# Nanobody side chains at a Bordetella monooxygenase surface

A surface that joins helices, a loop and a strand poses a mixed chemical problem: nonpolar side chains favor burial, while polar groups need hydrogen-bond partners once water is displaced. Here a 118-residue nanobody is varied against such a site on the antibiotic biosynthesis monooxygenase from Bordetella. All structures are modeled, and every effect on binding is a prediction rather than a measurement.

Target: MALHVIASFAARPESFKQVRELLISLIEPIRQDPGCIQCDLVTSADRPLELLFVEQWRGAPELERHLADPGIASVVQQAAPMLARPFSLERFTPVG

Starting nanobody: QVQLVESGGGLVQPGGSLRLSCAASGFTFSRYNMNWYRQVPGQGLEWVTSIQSGGFKFYADSVKGRFTVSRDNPKSTVSLQMNSLKPEDTGVYYCMAESFFNPGDKHWGQGTQVTVSS

Modelled complex:
């Protein structure tokens, strides 16, 4: 059962480029995870300081193992001072 | 069983101060991000402030410089010091705990009323 994930990073204006570069560095490691079906990093056209990972995972256990990786927690902690609000992550099940 | 219990609400005049507390039990408190939200009558929930498990603090623009969030991990409590209160701060204040590792695992308190009025 595929699990869709949106992870949102709302950068402070002065830190947007730093947040973007930090998150770009995660794209390939995430894509190499055997549980990862898809991982794209996108910007929001409507909220230009938001950076979103749009992800698809093989299942909840694969996502949970990924999120338990200390390296992922380290990046989130490194990003925190550069964000306007806390990082958020939402899980979705496709309906269509 | 996870429980979050808010306290410290009340009636205060504009310009006054209140200190809210949220006592937590039933989970490993130090691993959770703690949040304060408020609900103004007739409106949805508004995020107010957060303190991450590592101690980093976030504030909504409307409360920066007036509110201070803190946590005491040994006592499993989070506190919100509210200074220079305005009538716009009136609402029911909720404590919410969220784990980074299980983001769907959100736990809410029952809320405490804050009323700022002459």
């Amino acid at each position: 059962m595929a699990l869709h994930v949106i992870a949102s990073f709302a950068a402070r204006p002065e830190s947007f480029k730093q947040v973007r570069e930090l998150l770009i560095s995660l794209i390939e490691p995430i894509r190499q995870d055997p549980g990862c079906i898809q991982c794209d990093l996108v910007t929001s056209a409507d909220r230009p300081l938001e950076l979103l990972f749009v992800e698809q995972w093989r299942g909840a256990p694969e996502l949970e193992r990924h999120l338990a990786d200390p390296g992922i927690a380290s990046v989130v902690q490194q990003a925190a001072p550069m964000l306007a609000r806390p990082f958020s992550l939402e899980r979705f099940t496709p309906v269509g | 069983q996870v429980q979050l219990v808010e306290s410290g609400g009340g009636l205060v005049q504009p310009g006054g101060s209140l200190r809210l507390s949220c006592a937590a039990s039933g989970f490993t408190f130090s691993r959770y991000n703690m949040n304060w939200y408020r609900q103004v009558p007739g409106q949805g929930l508004e995020w107010v402030t957060s303190i991450q498990s590592g101690g980093f603090k976030f504030y909504a623009d409307s409360v920066k410089g007036r509110f201070t969030v803190s946590r005491d991990n040994p006592k499993s409590t989070v506190s919100l010091q509210m200074n220079s209160l305005k009538p716009e701060d009136t609402g029911v204040y909720y404590c919410m705990a969220e784990s980074f590792f299980n983001p769907g695992d959100k736990h809410w308190g029952q809320g405490t009323q804050v009323t700022v009025s002459s």

Numbering is sequential along each chain. All changes are in the nanobody, and each design is built on and compared with the reference, the best design so far. The first reference is the starting nanobody, which has no reliable placement on the target.

## S50→V + F56→Y + F101→T

In the event of S50→V + F56→Y + F101→T, affinity will probably decrease. These changes span CDR2 and CDR3, but neither version docks convincingly, so contacts cannot explain the loss.

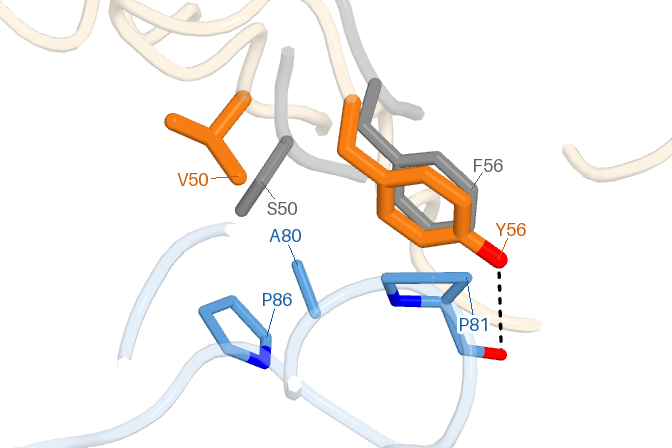
F56→Y and S50→V near target A80, P81 and P86, with old side chains gray, new ones orange and target residues blue. In every panel, a dashed line is a polar contact in that particular model; the text follows the consensus of the predictions, so the two can differ.

## F58→E

Once F58→E is in the sequence, predicted affinity is lower. A carboxylate replaces an aromatic ring in CDR2, and the binding mode stays unresolved.

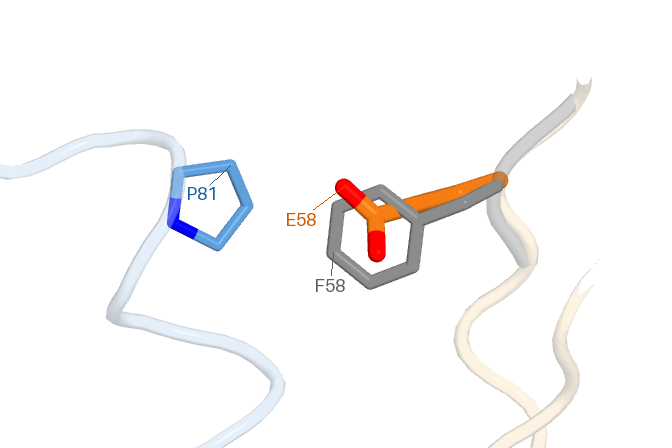
F58→E near target P81, with the old binder overlaid on the new pose.

## S50→L + F58→N + F100→L

In this binder, S50→L + F58→N + F100→L reduces predicted binding. CDR2 and CDR3 each lose a ring, but without a dependable pose the cause is unknown.

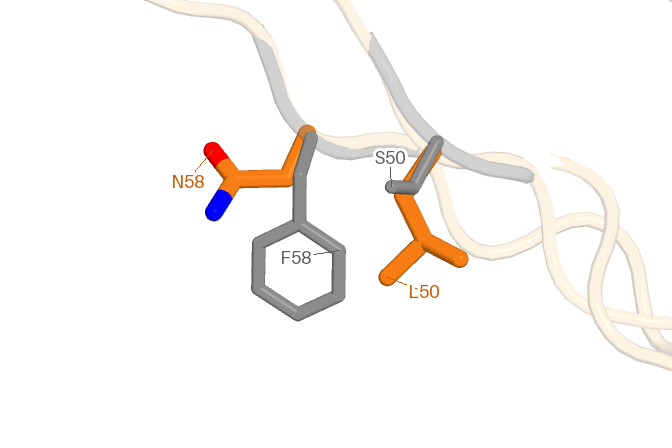
F58→N and S50→L, with the old binder overlaid on the new pose and no target residue close enough to draw.

## Q52→D + F58→Y

Modeled engagement by the Q52→D + F58→Y variant intensifies, and it becomes the reference. A defined pose emerges, with CDR2's D52 just grazing target A80. Y58 hydrogen-bonds to the A80 backbone and rests against target L83, R85 and P86. Tyrosine plausibly suits this loop by pairing a ring with a hydroxyl, although neither change is tested alone.

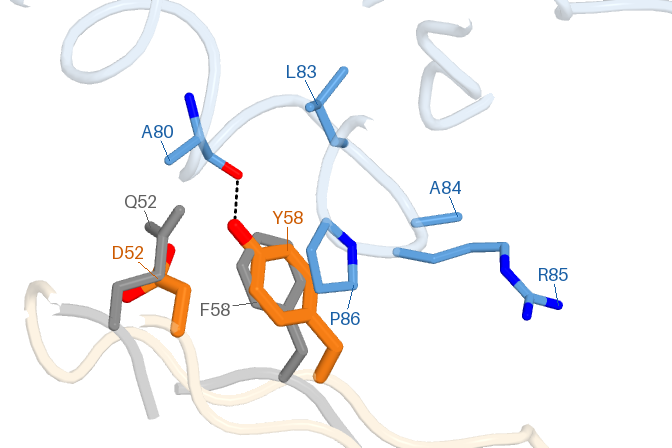
F58→Y and Q52→D beside target A80, L83, A84, R85 and P86.

## F56→L + Y58→E

With F56→L + Y58→E, affinity will probably fall sharply. In the reference, F56 covers target A80 and P81 while Y58 holds the adjoining loop. The variant lacks both rings and has no credible pose.

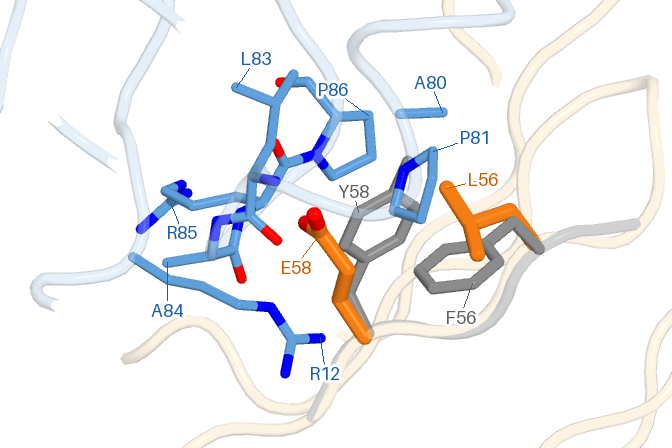
Y58→E and F56→L overlaid on the earlier pose, near target A80, P81 and L83–P86.

## F101→V + P103→W

Once F101→V + P103→W is in place, predicted affinity is about the same. In CDR3, V101 keeps the contact with target A68 but not L67. W103 lies against target E90 and R91, replacing proline's L89 contact and backbone hydrogen bond to R91. The binder's F100 also leaves target V76. The added surface may offset these losses, and the reference stands.

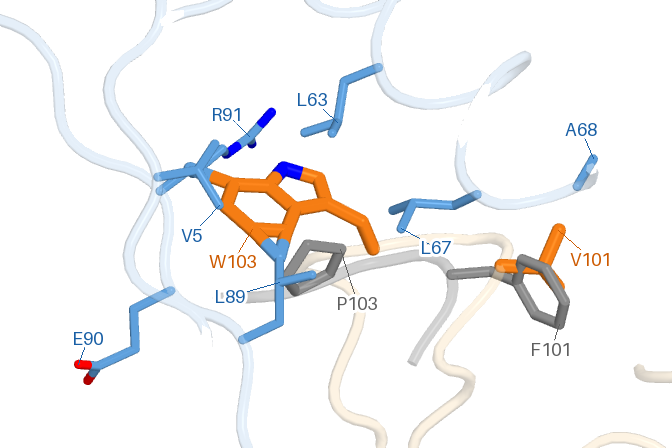
P103→W and F101→V near target L67, A68 and L89–R91.

## Y58→L + P103→F

In this binder, Y58→L + P103→F greatly reduces predicted binding, and the pose becomes uncertain. Leucine cannot reproduce Y58's hydrogen bond to target A80. Because position 103 has accommodated tryptophan, the missing tyrosine is the likelier cause.

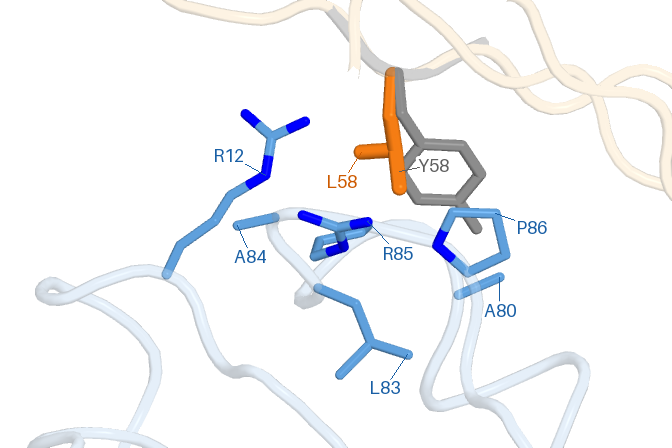
Y58→L overlaid on the earlier pose, near target A80 and L83–P86.

## S30→G + F100→I

Modeled engagement by the S30→G + F100→I variant persists essentially unchanged. Position 30 in CDR1 makes no lasting contact either way. F100 reaches target L67, I72, V76 and F87, whereas I100 retains only F87, and the binder's P103 loses its backbone bond to R91. The contacts do not explain why this costs so little, and neither change is kept.

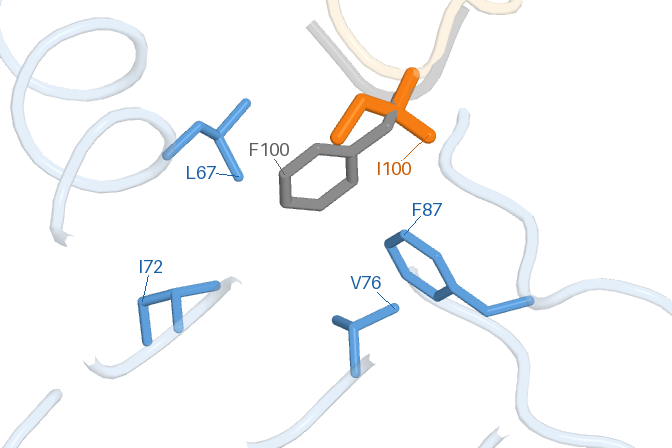
F100→I near target L67, I72, V76 and F87.

## S99→G

In the event of S99→G, affinity will probably stay put. Neither residue holds the target, but neighboring CDR3 contacts shift. F101 gains target V76, F87 and a backbone hydrogen bond to R91, while F100 loses F87 and P103 loses its R91 bond. Glycine's flexibility appears to allow an even exchange, and the reference remains.

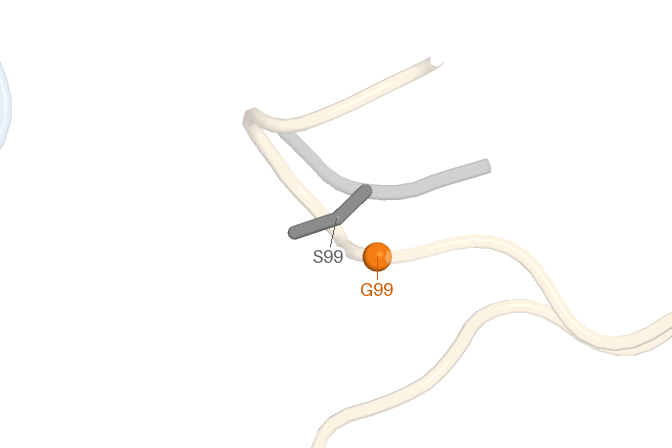
S99→G, with no target residue close enough to draw.

## P103→L + G104→W

Once P103→L + G104→W is introduced, predicted affinity is lower. The reference's P103 meets the target strand at L89 and R91, and G104 skims L89. The variant cannot be placed reliably, perhaps because tryptophan crowds the strand or restricts a turn that glycine allows.

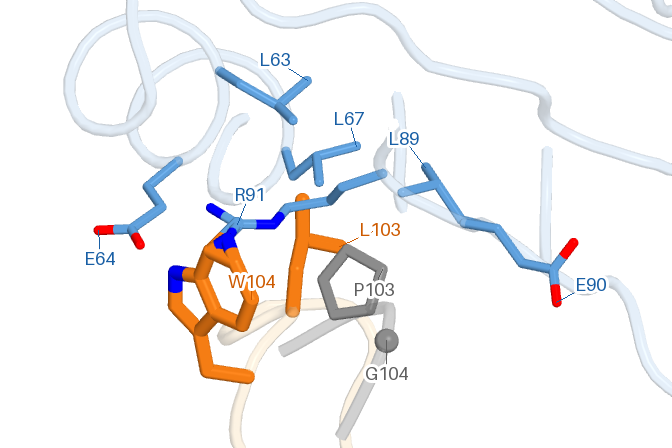
P103→L and G104→W near target L67 and L89–R91.

## F56→S + F101→V + N102→D

In this binder, F56→S + F101→V + N102→D weakens predicted binding and leaves no settled pose. Serine offers little to replace F56's cover over target A80 and P81. Valine at 101 was tolerated earlier, which points toward S56 or the new charge at 102, a position previously without stable contact.

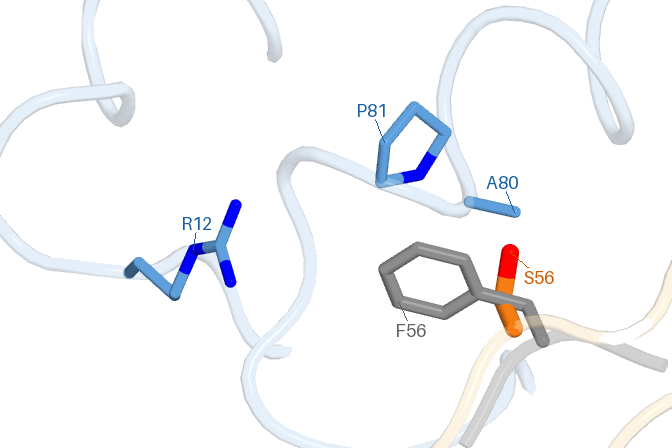
F56→S near target R12, A80 and P81.

## N33→E + Y58→T + F101→P

Modeled engagement by the N33→E + Y58→T + F101→P variant wanes sharply, with no trustworthy pose. In the reference, N33 of CDR1 brushes target P86, Y58 grips the loop, and F101 meets L67 and A68. Threonine's hydroxyl probably falls short of the A80 backbone, but the added charge and proline may also contribute.

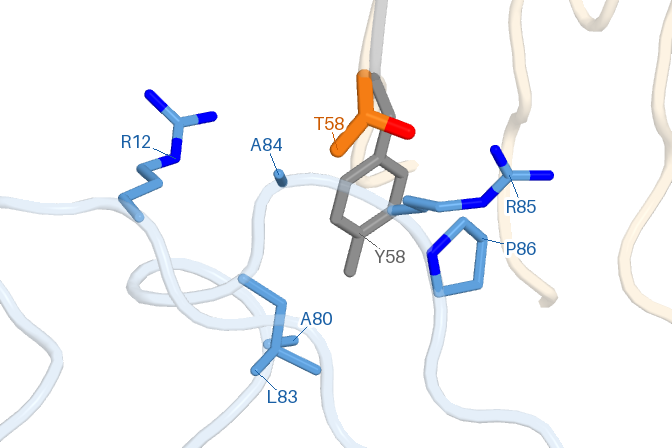
Y58→T overlaid on the earlier pose, near target A80 and L83–P86.

## F100→W

With F100→W, affinity will probably increase, making this design the reference. Tryptophan keeps phenylalanine's contacts with target L67, I72, V76 and F87 and adds A73. In this CDR3 arrangement, the larger ring seems to cover the nonpolar patch more fully.

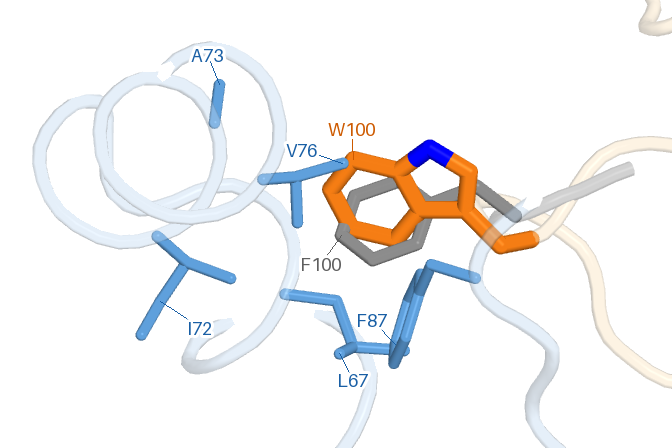
F100→W against target L67, I72, A73, V76 and F87.

## G54→L + K57→L

Once G54→L + K57→L is in the sequence, predicted affinity is lower. These CDR2 positions had no persistent contacts; now L54 meets target Q77 and L57 grazes R12, while the binder's W100 loses L67. Leucine beside polar residues may gain too little to repay that loss.

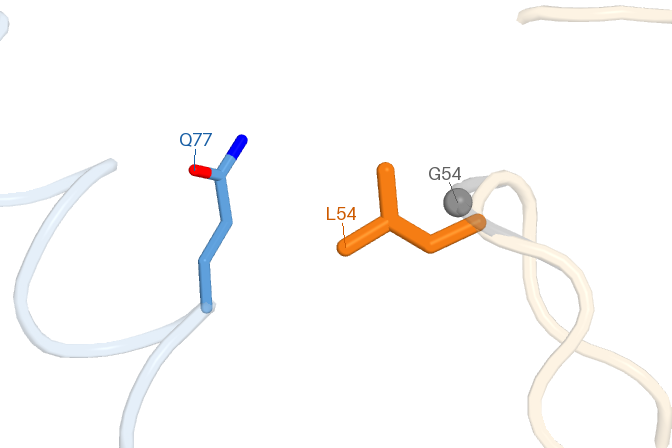
G54→L beside target Q77.

## Y58→L + P103→R

In this binder, Y58→L + P103→R greatly reduces predicted binding and leaves the pose undefined. Y58's hydrogen bond to target A80 is again impossible. Arginine also puts a positive charge where P103 met target L89 and R91, so repulsion may add to the loss.

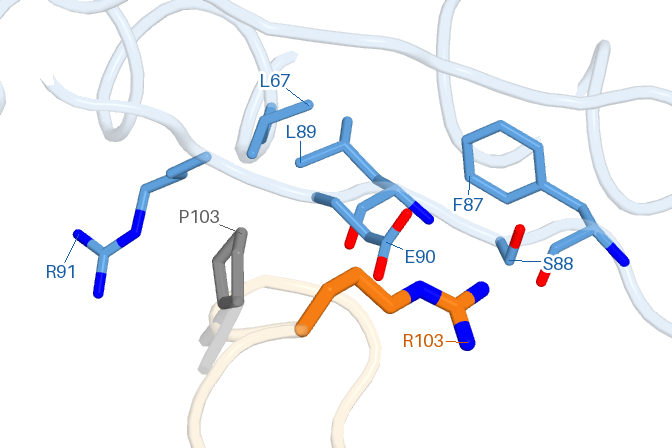
P103→R overlaid on the earlier pose, near target F87–R91.

## S99→G + W100→L + P103→A

Modeled engagement by the S99→G + W100→L + P103→A variant intensifies greatly, and it becomes the reference. G99 makes no steady contact, and L100 only skims target V76, F87 and L89, giving up tryptophan's broad coverage. A103 trades proline's contacts for a backbone-to-backbone hydrogen bond with target L89 and a contact with E90. Elsewhere, the binder's N33 bonds to the F87 backbone, E98 bonds to S88, and F101 reaches I72.

Alanine has the backbone NH that proline lacks, and the smaller, more flexible residues before it may let CDR3 settle along the strand. S99→G alone was neutral earlier, so credit belongs to the combination.

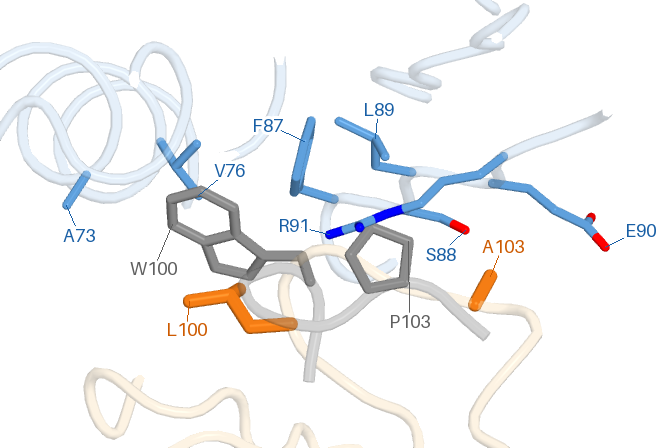
W100→L and P103→A near target A73, V76 and F87–R91.

## L100→R

In the event of L100→R, affinity will probably stay about level. Of leucine's light contacts, arginine keeps only target F87. The binder's N102 gains a hydrogen bond to R91, while N33 and E98 lose theirs to F87 and S88. Position 100 now appears peripheral, and the reference keeps leucine.

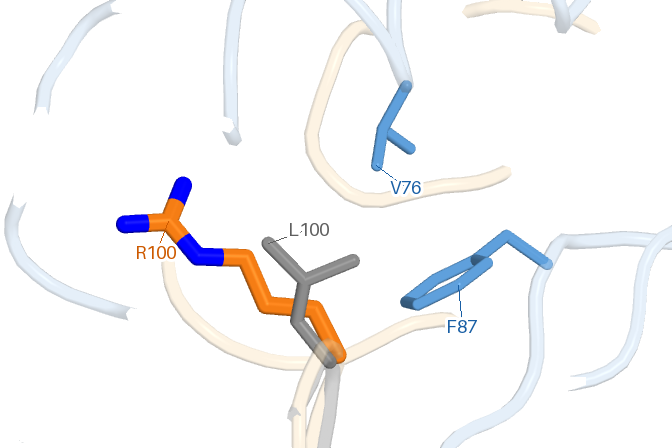
L100→R near target V76 and F87.

## N33→L

Once N33→L is in the sequence, predicted affinity is far lower, and no dependable pose remains. Leucine cannot make asparagine's hydrogen bond to the target F87 backbone. That bond also disappears with L100→R at little net cost, so leucine's nonpolar bulk beside the backbone may matter too.

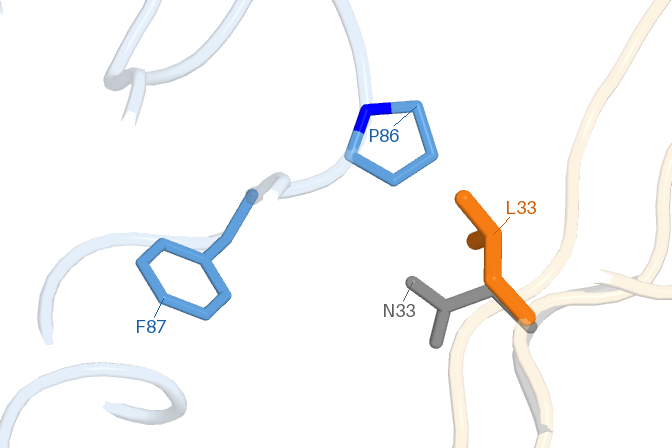
N33→L overlaid on the earlier pose, near target P86 and F87.

## What the predictions favor

The best design carries Q52→D + F58→Y + S99→G + F100→L + P103→A relative to the start. It has a confidently modeled interface and far stronger predicted binding.

Final nanobody: QVQLVESGGGLVQPGGSLRLSCAASGFTFSRYNMNWYRQVPGQGLEWVTSIDSGGFKYYADSVKGRFTVSRDNPKSTVSLQMNSLKPEDTGVYYCMAEGLFNAGDKHWGQGTQVTVSS

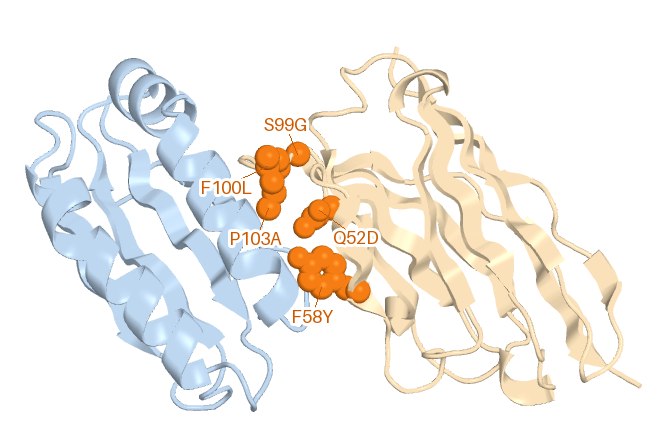
The final complex, with the target pale blue, the binder pale orange and side chains that differ from the start as orange spheres.

At the target's A80–P86 segment, the predictions favor aromatic CDR2 side chains. The binder's Y58 hydrogen-bonds to the A80 backbone and lies along L83–P86, while F56 covers A80 and P81. Framework W47 and CDR2's S50 add contacts with R85 and P86.

From target F87 through the strand, they favor hydrogen-bond partners: N33 for the F87 backbone, E98 for S88, and the backbones of A103 and F101 for L89 and R91. F101's ring also covers target L67, I72 and F87. Position 100 benefits from a large ring in the earlier CDR3 arrangement, but accepts leucine or arginine alongside G99 and A103.

The clearest changes to avoid are leucine at binder position 33 and loss of Y58, whose replacement always accompanies a steep predicted decline. Evidence against replacing F56, enlarging G104, or placing leucine at 54 and 57 is weaker, because those changes appear only in combinations.